# Side-chain changes in a nanobody designed against UPF0301 protein DCY57_09190

The target was DCY57_09190, a UPF0301 family protein from Bacteroidota.

Target sequence, possibly a single domain: MIKDHLQLKAGALLISPPMQWDPNFRRTVVFLCEHSDSGSFGLILNRPLSLVMEQVFEDMEGFGEEIRWGGPVQPETLHFLHRIPEIITGGDEVLPGIFWGGDFEMLKAGVRTKQVHSEDVRFFLGYSGWSTGQLSGEIEEGGWIVSESNPHTIFETSESALWRESLLQKGGSYAVLANFPDHPTLN

Starting nanobody: QVQLVESGGGSVQAGGSLRLSCAASGQTSRILKLGWFRQAPGKEREGVAALRTSDGSTYYADSVKGRFTVSLDNAKNTVYLQMNSLKPEDTALYYCAATATILVQGTPVDTYLYWGQGTQVTVSA

Here is the predicted structure of the unmutated complex.
């Protein structure tokens, strides 16, 4: 029996179905940082910007972790996820071991002292937002496939594999969707 | 949100001149600085010249002062780098870059966020 009604909550993954035509979200996996009466806040995990942290911040020389496009809202606002609360405090624990935000000065200090490594943090410009009831409605219309998340998905799965692997891990009929071809030039 | 396209690179003999162009498109009204950077093989990328859009102030690396001139054509949203008295040491891939303001926990940080693909300049002895 397939579980088709996973409860929507912070820490969920939103996987775009292969028929998604919105260019902002085609072939994307979104990590849901917040889901409340006020709406929802998510970060696209698999849209890199060809930009690295040391290019943006002078005091992070040698730290080449890339920056991702988190979504179309406030596209010049920086967000980050991490798994090192012993070094970076002040963030929100979205799931056990996954933190959203925190003290950015502690992050920079940890980079300088080599306590923060690329695999422990993920950076985003902009975010994906939904108003009250909007995300639930989009899910009911088949606009998103909801799945569970874990630290491996966030910090270890390659961006190029993430969409396909998330569908395969969901299994069942969703595994069939993972084989749907992606040919941007053919549309 | 800003796209930068460089042109004008090429090969030239030492002592010669080249003029690089960088056309900016998109949300260009928010750009505070436009800069030229270069990267020679095996070396780190370095700043060459920059121009502040608000008052036209210019800045140059010591290695190019007096030889290179940066300028802006506001009507065309195009920044130029005039390179005179070229030396073999000027051989590099030249990039145009534009700043944006990033918000980090509400604090503005100005940084070169947008970059072109680069144009090659080769100066033979």
């Amino acid at each position: 029996m397939i579980k088709d009604h996973l409860q929507l909550k912070a820490g969920a993954l939103l996987i775009s179905p292969p028929m998604q035509w919105d260019p902002n979200f085609r072939r994307t996996v979104v990590f849901l940082c917040e889901h409340s009466d006020s709406g929802s806040f998510g970060l696209i995990l698999n849209r890199p910007l060809s930009l690295v942290m040391e290019q943006v911040f002078e005091d992070m020389e040698g730290f080449g972790e890339e920056i991702r496009w988190g979504g179309p809202v406030q596209p010049e606002t920086l967000h980050f996820l991490h798994r090192i609360p012993e070094i970076i405090t002040g963030g929100d624990e979205v799931l056990p071991g996954i933190f959203w935000g925190g003290d950015f000065e502690m992050l920079k200090a940890g980079v300088r002292t080599k306590q923060v490594h690329s695999e422990d943090v993920r950076f985003f410009l902009g975010y994906s937002g939904w108003s009250t009831g909007q995300l639930s409605g989009e899910i009911e219309e088949g606009g998103w496939i909801v799945s569970e998340s874990n630290p491996h998905t966030i910090f270890e799965t390659s961006e190029s594999a993430l969409w396909r692997e998330s569908l395969l891990q969901k299994g069942g009929s969703y595994a069939v969707l993972a084989n749907f071809p992606d040919h941007p030039t053919l549309n | 949100q800003v796209q930068l396209v460089e042109s004008g690179g090429g090969s030239v003999q030492a002592g010669g001149s080249l003029r690089l162009s960088c056309a900016a498109s998109g949300q260009t009204s928010r750009i505070l600085k436009l800069g030229w950077f270069r990267q020679a093989p095996g070396k780190e990328r370095e700043g060459v010249a920059a121009l502040r859009t608000s008052d036209g102030s210019t800045y140059y690396a010591d290695s190019v002062k007096g030889r290179f001139t940066v300028s802006l054509d506001n009507a065309k949203n195009t920044v130029y780098l005039q390179m005179n008295s070229l030396k073999p040491e000027d051989t590099a891939l030249y990039y145009c870059a534009a700043t944006a303001t990033i918000l980090v926990q509400g604090t503005p940080v100005d940084t070169y966020l947008y970059w072109g693909q680069g144009t090659q300049v080769t100066v033979s002895a």

The site on the target comprised helical residues Q55, V56, F104, E105 and K108, strand residues L78, F80 and L125, and loop residues L51, F57, E58, P75, E76, T77, G101 and G102. Numbering ran sequentially along each chain, without an antibody scheme.

Binding was never measured; every structure and outcome here came from a predictive model. Each round altered the nanobody's CDR3 loop and was compared with the baseline, the best design up to that point.

## I to W at position 102 and Y to V at position 112

The first round enlarged one side chain and shrank another. The model could not place the starting nanobody reliably, so neither I102 nor Y112 had known contacts. The variant ranked lower and was discarded. Its placement was also uncertain, leaving no structural explanation.

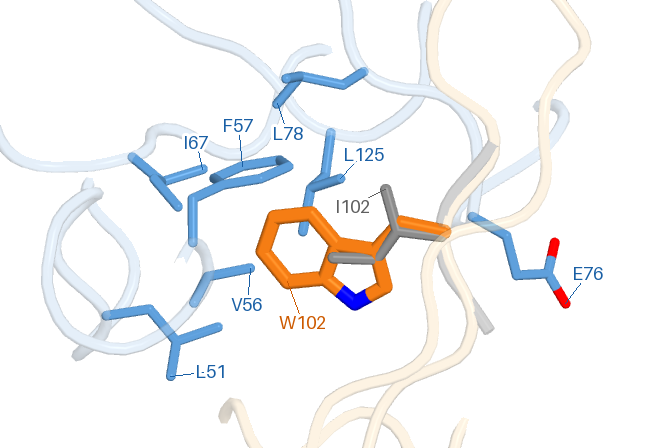
I to W at position 102, with the old side chain gray, the new one orange, and target residues including F57, L78 and L125 blue. Dashes in these pictures mark polar contacts in a single prediction; the text goes by what most predictions agree on, which may be fewer bonds.

## L to P at position 103

Proline, which restricts the backbone and lacks an amide hydrogen, replaced L103, whose contacts were likewise unknown. The change was predicted to impair binding and was dropped. No dependable pose emerged to show why.

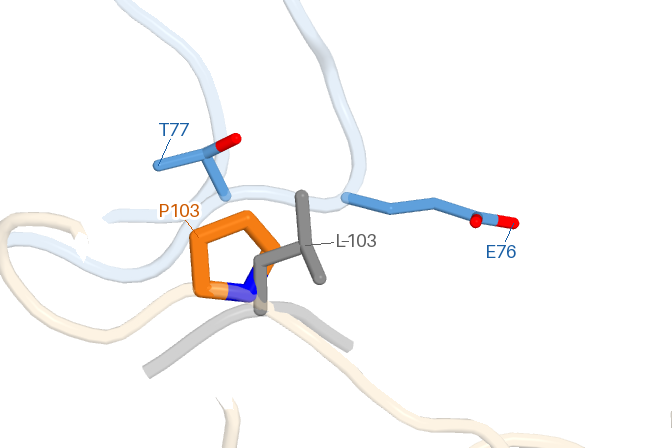
L to P at position 103, with target E76 and T77.

## I to V at position 102

This change removed one carbon from the still unplaced I102 while keeping its branched shape. The design ranked higher and became the baseline. It now had a defined pose, with V102 lightly touching target F57, E76, L78 and L125. The shorter side chain may have fitted more easily against this largely hydrophobic patch.

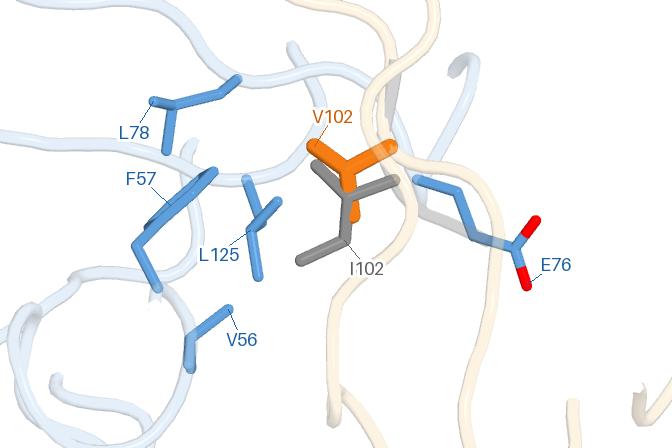
I to V at position 102, with target F57, E76, L78 and L125.

## T to V at position 101

The binder's T101, which grazed target E76, had its hydroxyl exchanged for a methyl group. The modelled interaction became much weaker, and the pose was no longer reliable. Since the residues are similar in shape, the hydroxyl may have mattered, perhaps to the loop's conformation, although the contacts did not show this.

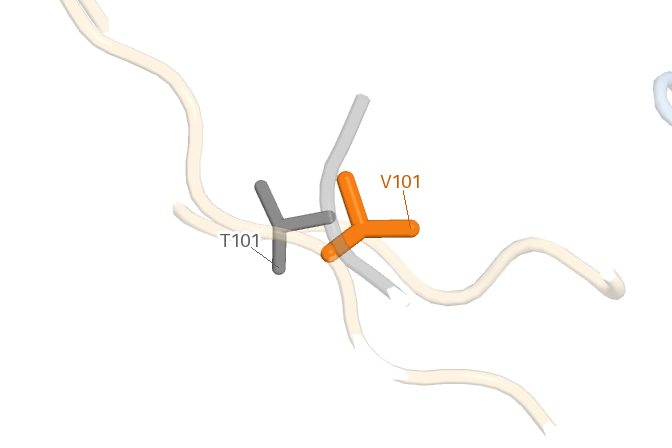
T to V at position 101, overlaid on the earlier design's pose, with no target residue near enough to draw.

## V to S at position 102

A small polar serine took the place of V102 and its light contacts with target F57, E76, L78 and L125. By the model, this nanobody was far less likely to bind, and it had no settled position. Smallness alone was evidently insufficient: the patch probably needed a nonpolar partner.

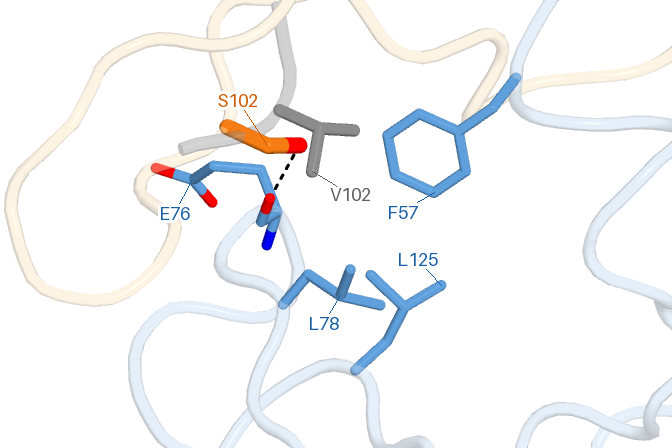
V to S at position 102, with target F57, E76, L78 and L125.

## A to N at position 100 and T to Q at position 101

The binder's A100 and T101, both marginally in contact with target E76, received larger amide side chains. The pair ranked worse, and the model lost confidence in the pose. Crowding beside the glutamate was one possibility, but the two effects could not be separated.

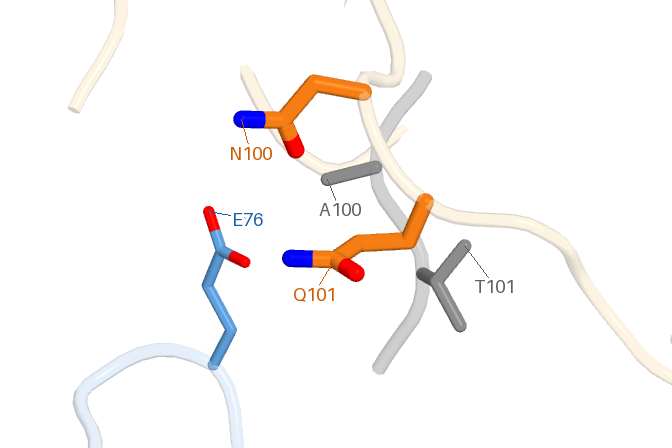
A to N at position 100 and T to Q at position 101, overlaid on the earlier design's pose, with target E76.

## V to L at position 102 and Y to H at position 112

This round lengthened V102, at the hydrophobic patch, and put a smaller polar ring in place of Y112, which brushed target Q55, V56 and E58. Predicted binding was greatly impaired, with no trustworthy pose. Leucine may have been too long, as isoleucine seemed to be, though histidine could equally have been responsible.

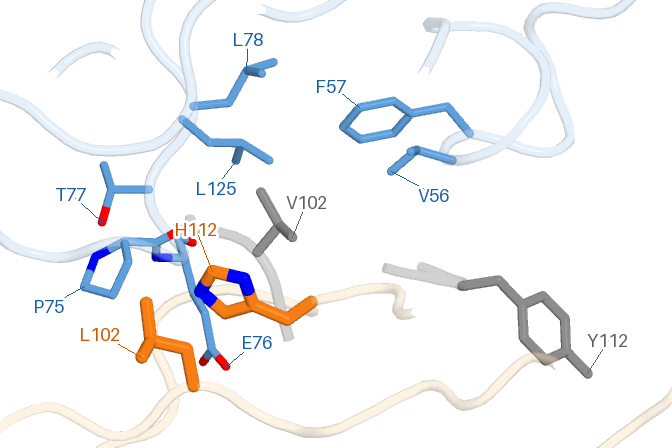
V to L at position 102 and Y to H at position 112, overlaid on the earlier design's pose, with target V56, F57, L78 and L125.

## A to N at position 100 and Y to T at position 114

Both positions faced target E76: A100 touched it only slightly, whereas Y114 lay against it and formed a hydrogen bond. The variant ranked far lower and could not be placed with confidence. Threonine was probably too short to reproduce the tyrosine's contacts, but asparagine may also have contributed.

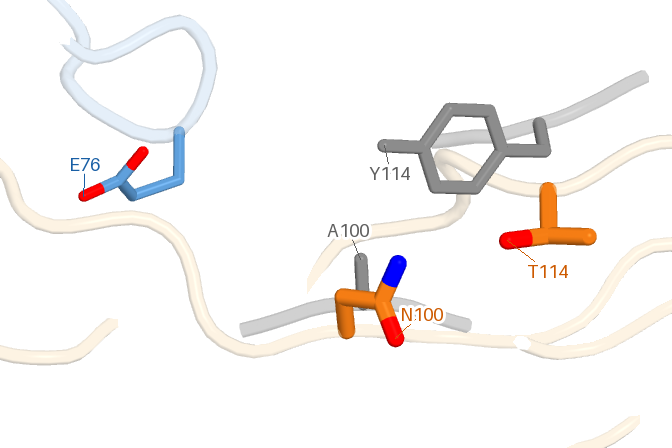
A to N at position 100 and Y to T at position 114, with target E76.

## Y to L at position 114

Here Y114 alone was changed, removing the ring and hydroxyl that met target E76. The modelled interaction weakened sharply and the pose became uncertain. Leucine offers bulk but no side-chain hydrogen bond, so the result suggested that the glutamate needed tyrosine's hydroxyl, its flat ring, or both.

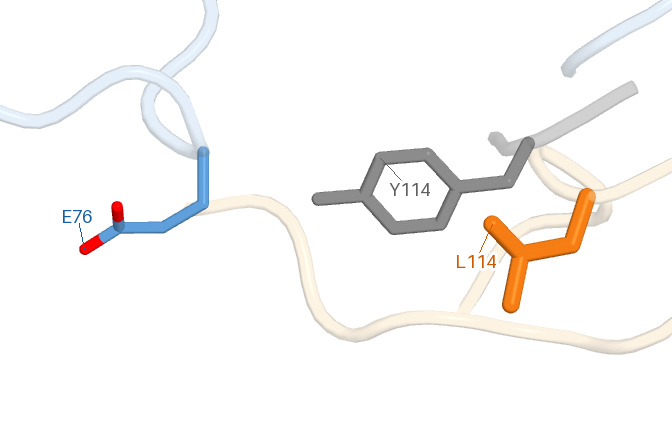
Y to L at position 114, with target E76.

## L to F at position 113

The binder's L113, which rested against target E76 and L125, was made aromatic. This design ranked far worse and lacked a reliable pose, so the valine design from the third round remained the baseline. As both residues are hydrophobic, the likelier problem was fitting a larger, rigid ring.

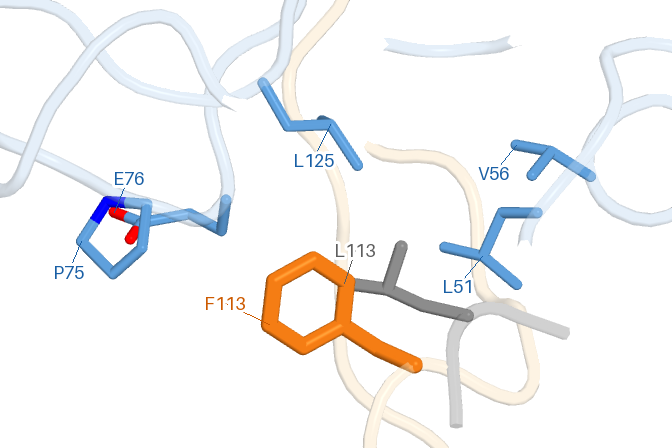
L to F at position 113, with target E76 and L125 among the residues drawn.

## T to A at position 111 and Y to F at position 112

Each change removed a hydroxyl. T111 had packed against target V56 and F57, while Y112 had only skimmed Q55, V56 and E58. Together they were predicted to improve binding greatly, and both entered the baseline.

A111 kept the threonine's partners. F112 packed against target E58 and formed a backbone-to-backbone hydrogen bond with V56, and the binder's Q105 reached target G101. A less polar segment may have settled closer to the helix, though neither change could be credited alone.

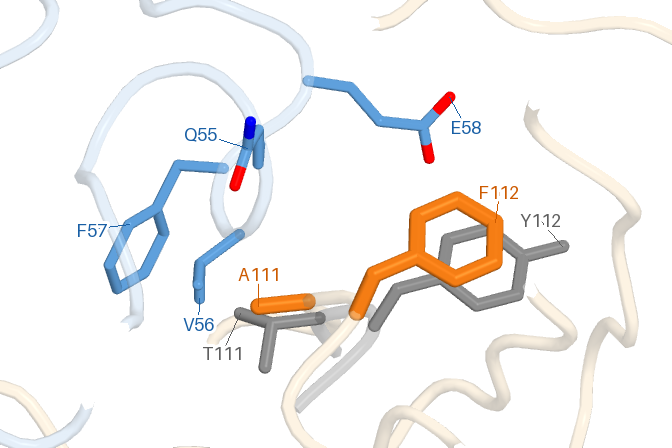
T to A at position 111 and Y to F at position 112, with target Q55, V56, F57 and E58.

## L to G at position 103

Glycine removed the side chain of L103, a residue that packed against target T77 and was hydrogen-bonded, backbone to backbone, with E76 and L78. The variant ranked lower and was not retained. The backbone bonds survived, and the binder's V102 took over contact with T77. Glycine's flexibility may have made this strand-like pairing more costly to hold.

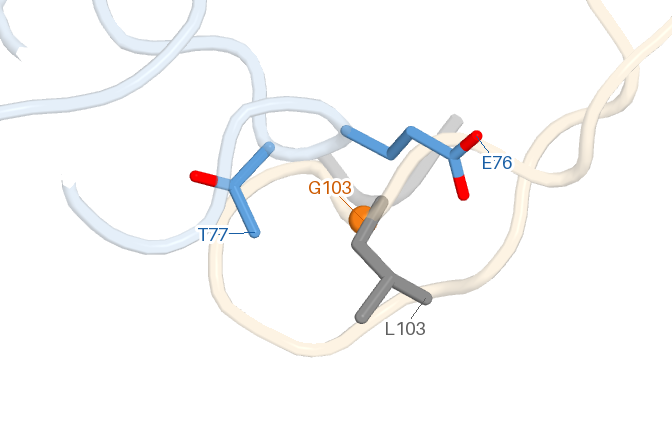
L to G at position 103, with target E76 and T77.

## F to W at position 112

A larger ring replaced F112, which had bonded to the backbone of target V56 and lain against E58. The modelled interaction grew stronger, and tryptophan was carried forward. W112 preserved those contacts, adding packing against V56 and a hydrogen bond to E58. Its broad indole ring, which carries a hydrogen-bond donor, plausibly suited a hydrophobic residue and an acid lying close together.

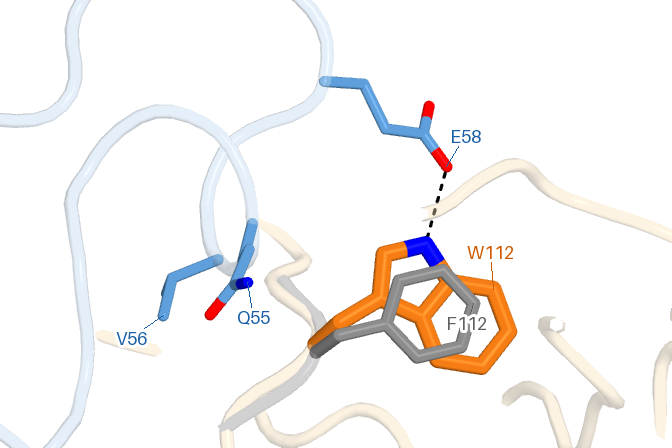
F to W at position 112, with target Q55, V56 and E58.

## A to V at position 100 and V to Y at position 109

Two side chains were enlarged: A100, at the edge of contact with target E76, and V109, which lay against target F57. The resulting nanobody was more likely to bind, by the model, and became the baseline.

V100 packed against target E76, while Y109 met target F104 and hydrogen-bonded to E105. Elsewhere, the binder's V102 gained contact with target T77, Q105 bonded to the backbone of target G102, and A111 lost contact with V56. Closer packing at E76 or the reach to another helix could have explained the gain.

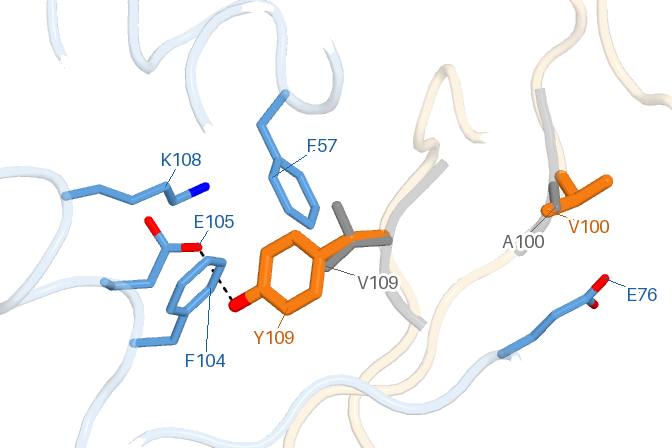
A to V at position 100 and V to Y at position 109, with target F57, E76, F104 and E105.

## L to P at position 103 in the revised loop

Proline again replaced L103, whose backbone now paired with target E76 and L78. The ranking was essentially unchanged, and the baseline stayed.

P103 kept the bond to L78 and packed against T77 but, lacking an amide hydrogen, lost the bond to E76. The binder's V104 gained target F80 and A111 regained V56, whereas V102 lost its packing and Q105 its hydrogen bond. These shifts may have cancelled out. Given the second round, tolerance of proline apparently depended on the surrounding loop.

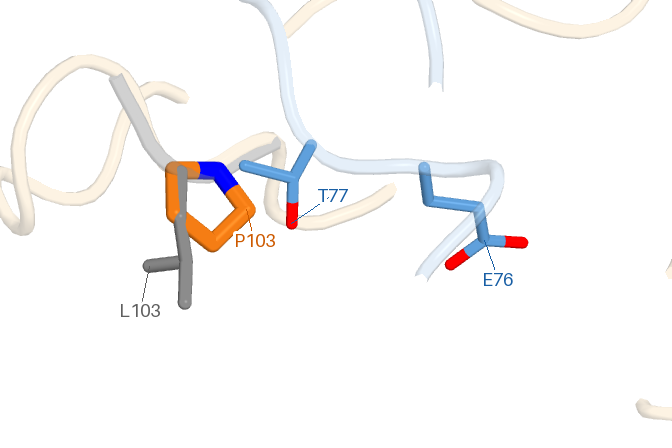
L to P at position 103, with target E76 and T77.

## L to P at position 103 and Q to S at position 105

The same change at the backbone-paired L103 was combined with shortening of Q105, which had touched target G101 and bonded to the backbone of G102. Predicted binding stayed about level, and neither change was adopted.

P103 behaved as before, while S105 kept the G102 bond without packing against G101. The binder's V104 gained target F57 and F80, A111 regained V56, and V102 lost T77. A short polar residue thus seemed adequate at 105, at least alongside proline.

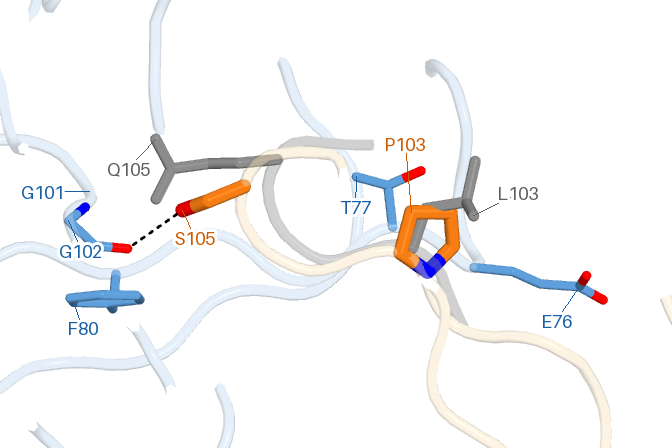
L to P at position 103 and Q to S at position 105, with target E76, T77, G101 and G102.

## L to Y at position 103 and D to T at position 110

This round enlarged L103, held through its backbone to target E76 and L78, and removed the charge of D110, which only grazed target V56 and F57. The design ranked about the same, leaving the baseline in place. Both new residues reproduced the old contacts, suggesting that neither side chain contributed much directly.

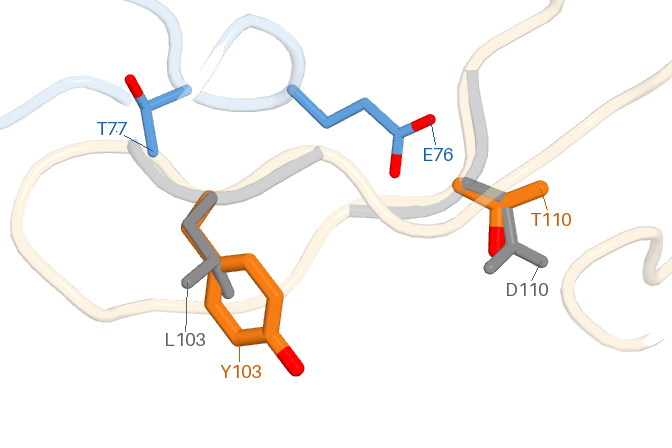
L to Y at position 103 and D to T at position 110, with target E76 and T77.

## The resulting design and the target's preferences

The best design carried V100, V102, Y109, A111 and W112. It ranked far higher than the start, with a confidently predicted interface.

Final sequence: QVQLVESGGGSVQAGGSLRLSCAASGQTSRILKLGWFRQAPGKEREGVAALRTSDGSTYYADSVKGRFTVSLDNAKNTVYLQMNSLKPEDTALYYCAATVTVLVQGTPYDAWLYWGQGTQVTVSA

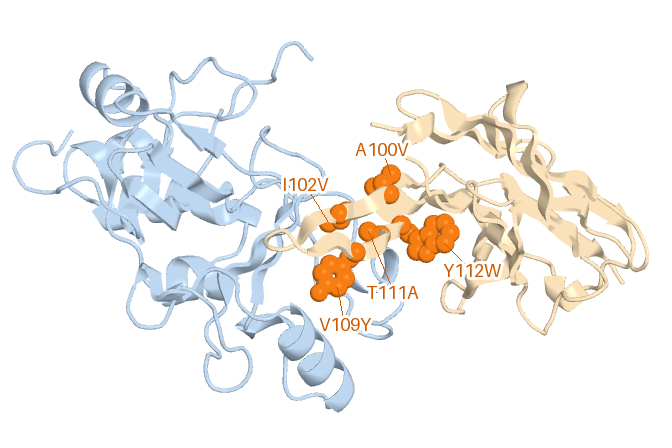
The whole final complex, with the target pale blue, the binder pale orange, and side chains differing from the start as orange spheres.

The predictions favored an interface built around target E76, which formed a salt bridge with the binder's R30 in CDR1, packed against V100, L113 and Y114, and hydrogen-bonded to Y114. They favored a compact hydrophobic valine at binder position 102, against target T77 and L78, followed by backbone pairing at 103, where several side chains were tolerated in the later designs.

On the helices, the model preferred tryptophan at binder position 112, spanning target V56 and E58. Alanine at 111, beside target F57, and tyrosine at 109, against target F104 and E105, were also favored, although each was tested only with a second change, as was V100. The binder's V104, Q105 and framework W115 supplied further contacts.

The predictions argued against valine at binder position 101, serine or residues larger than valine at 102, glycine at 103, phenylalanine at 113, and loss of the tyrosine at 114. Overall, they favored closely sized nonpolar residues at the target's hydrophobic patch and hydrogen-bonding aromatic residues beside its glutamates.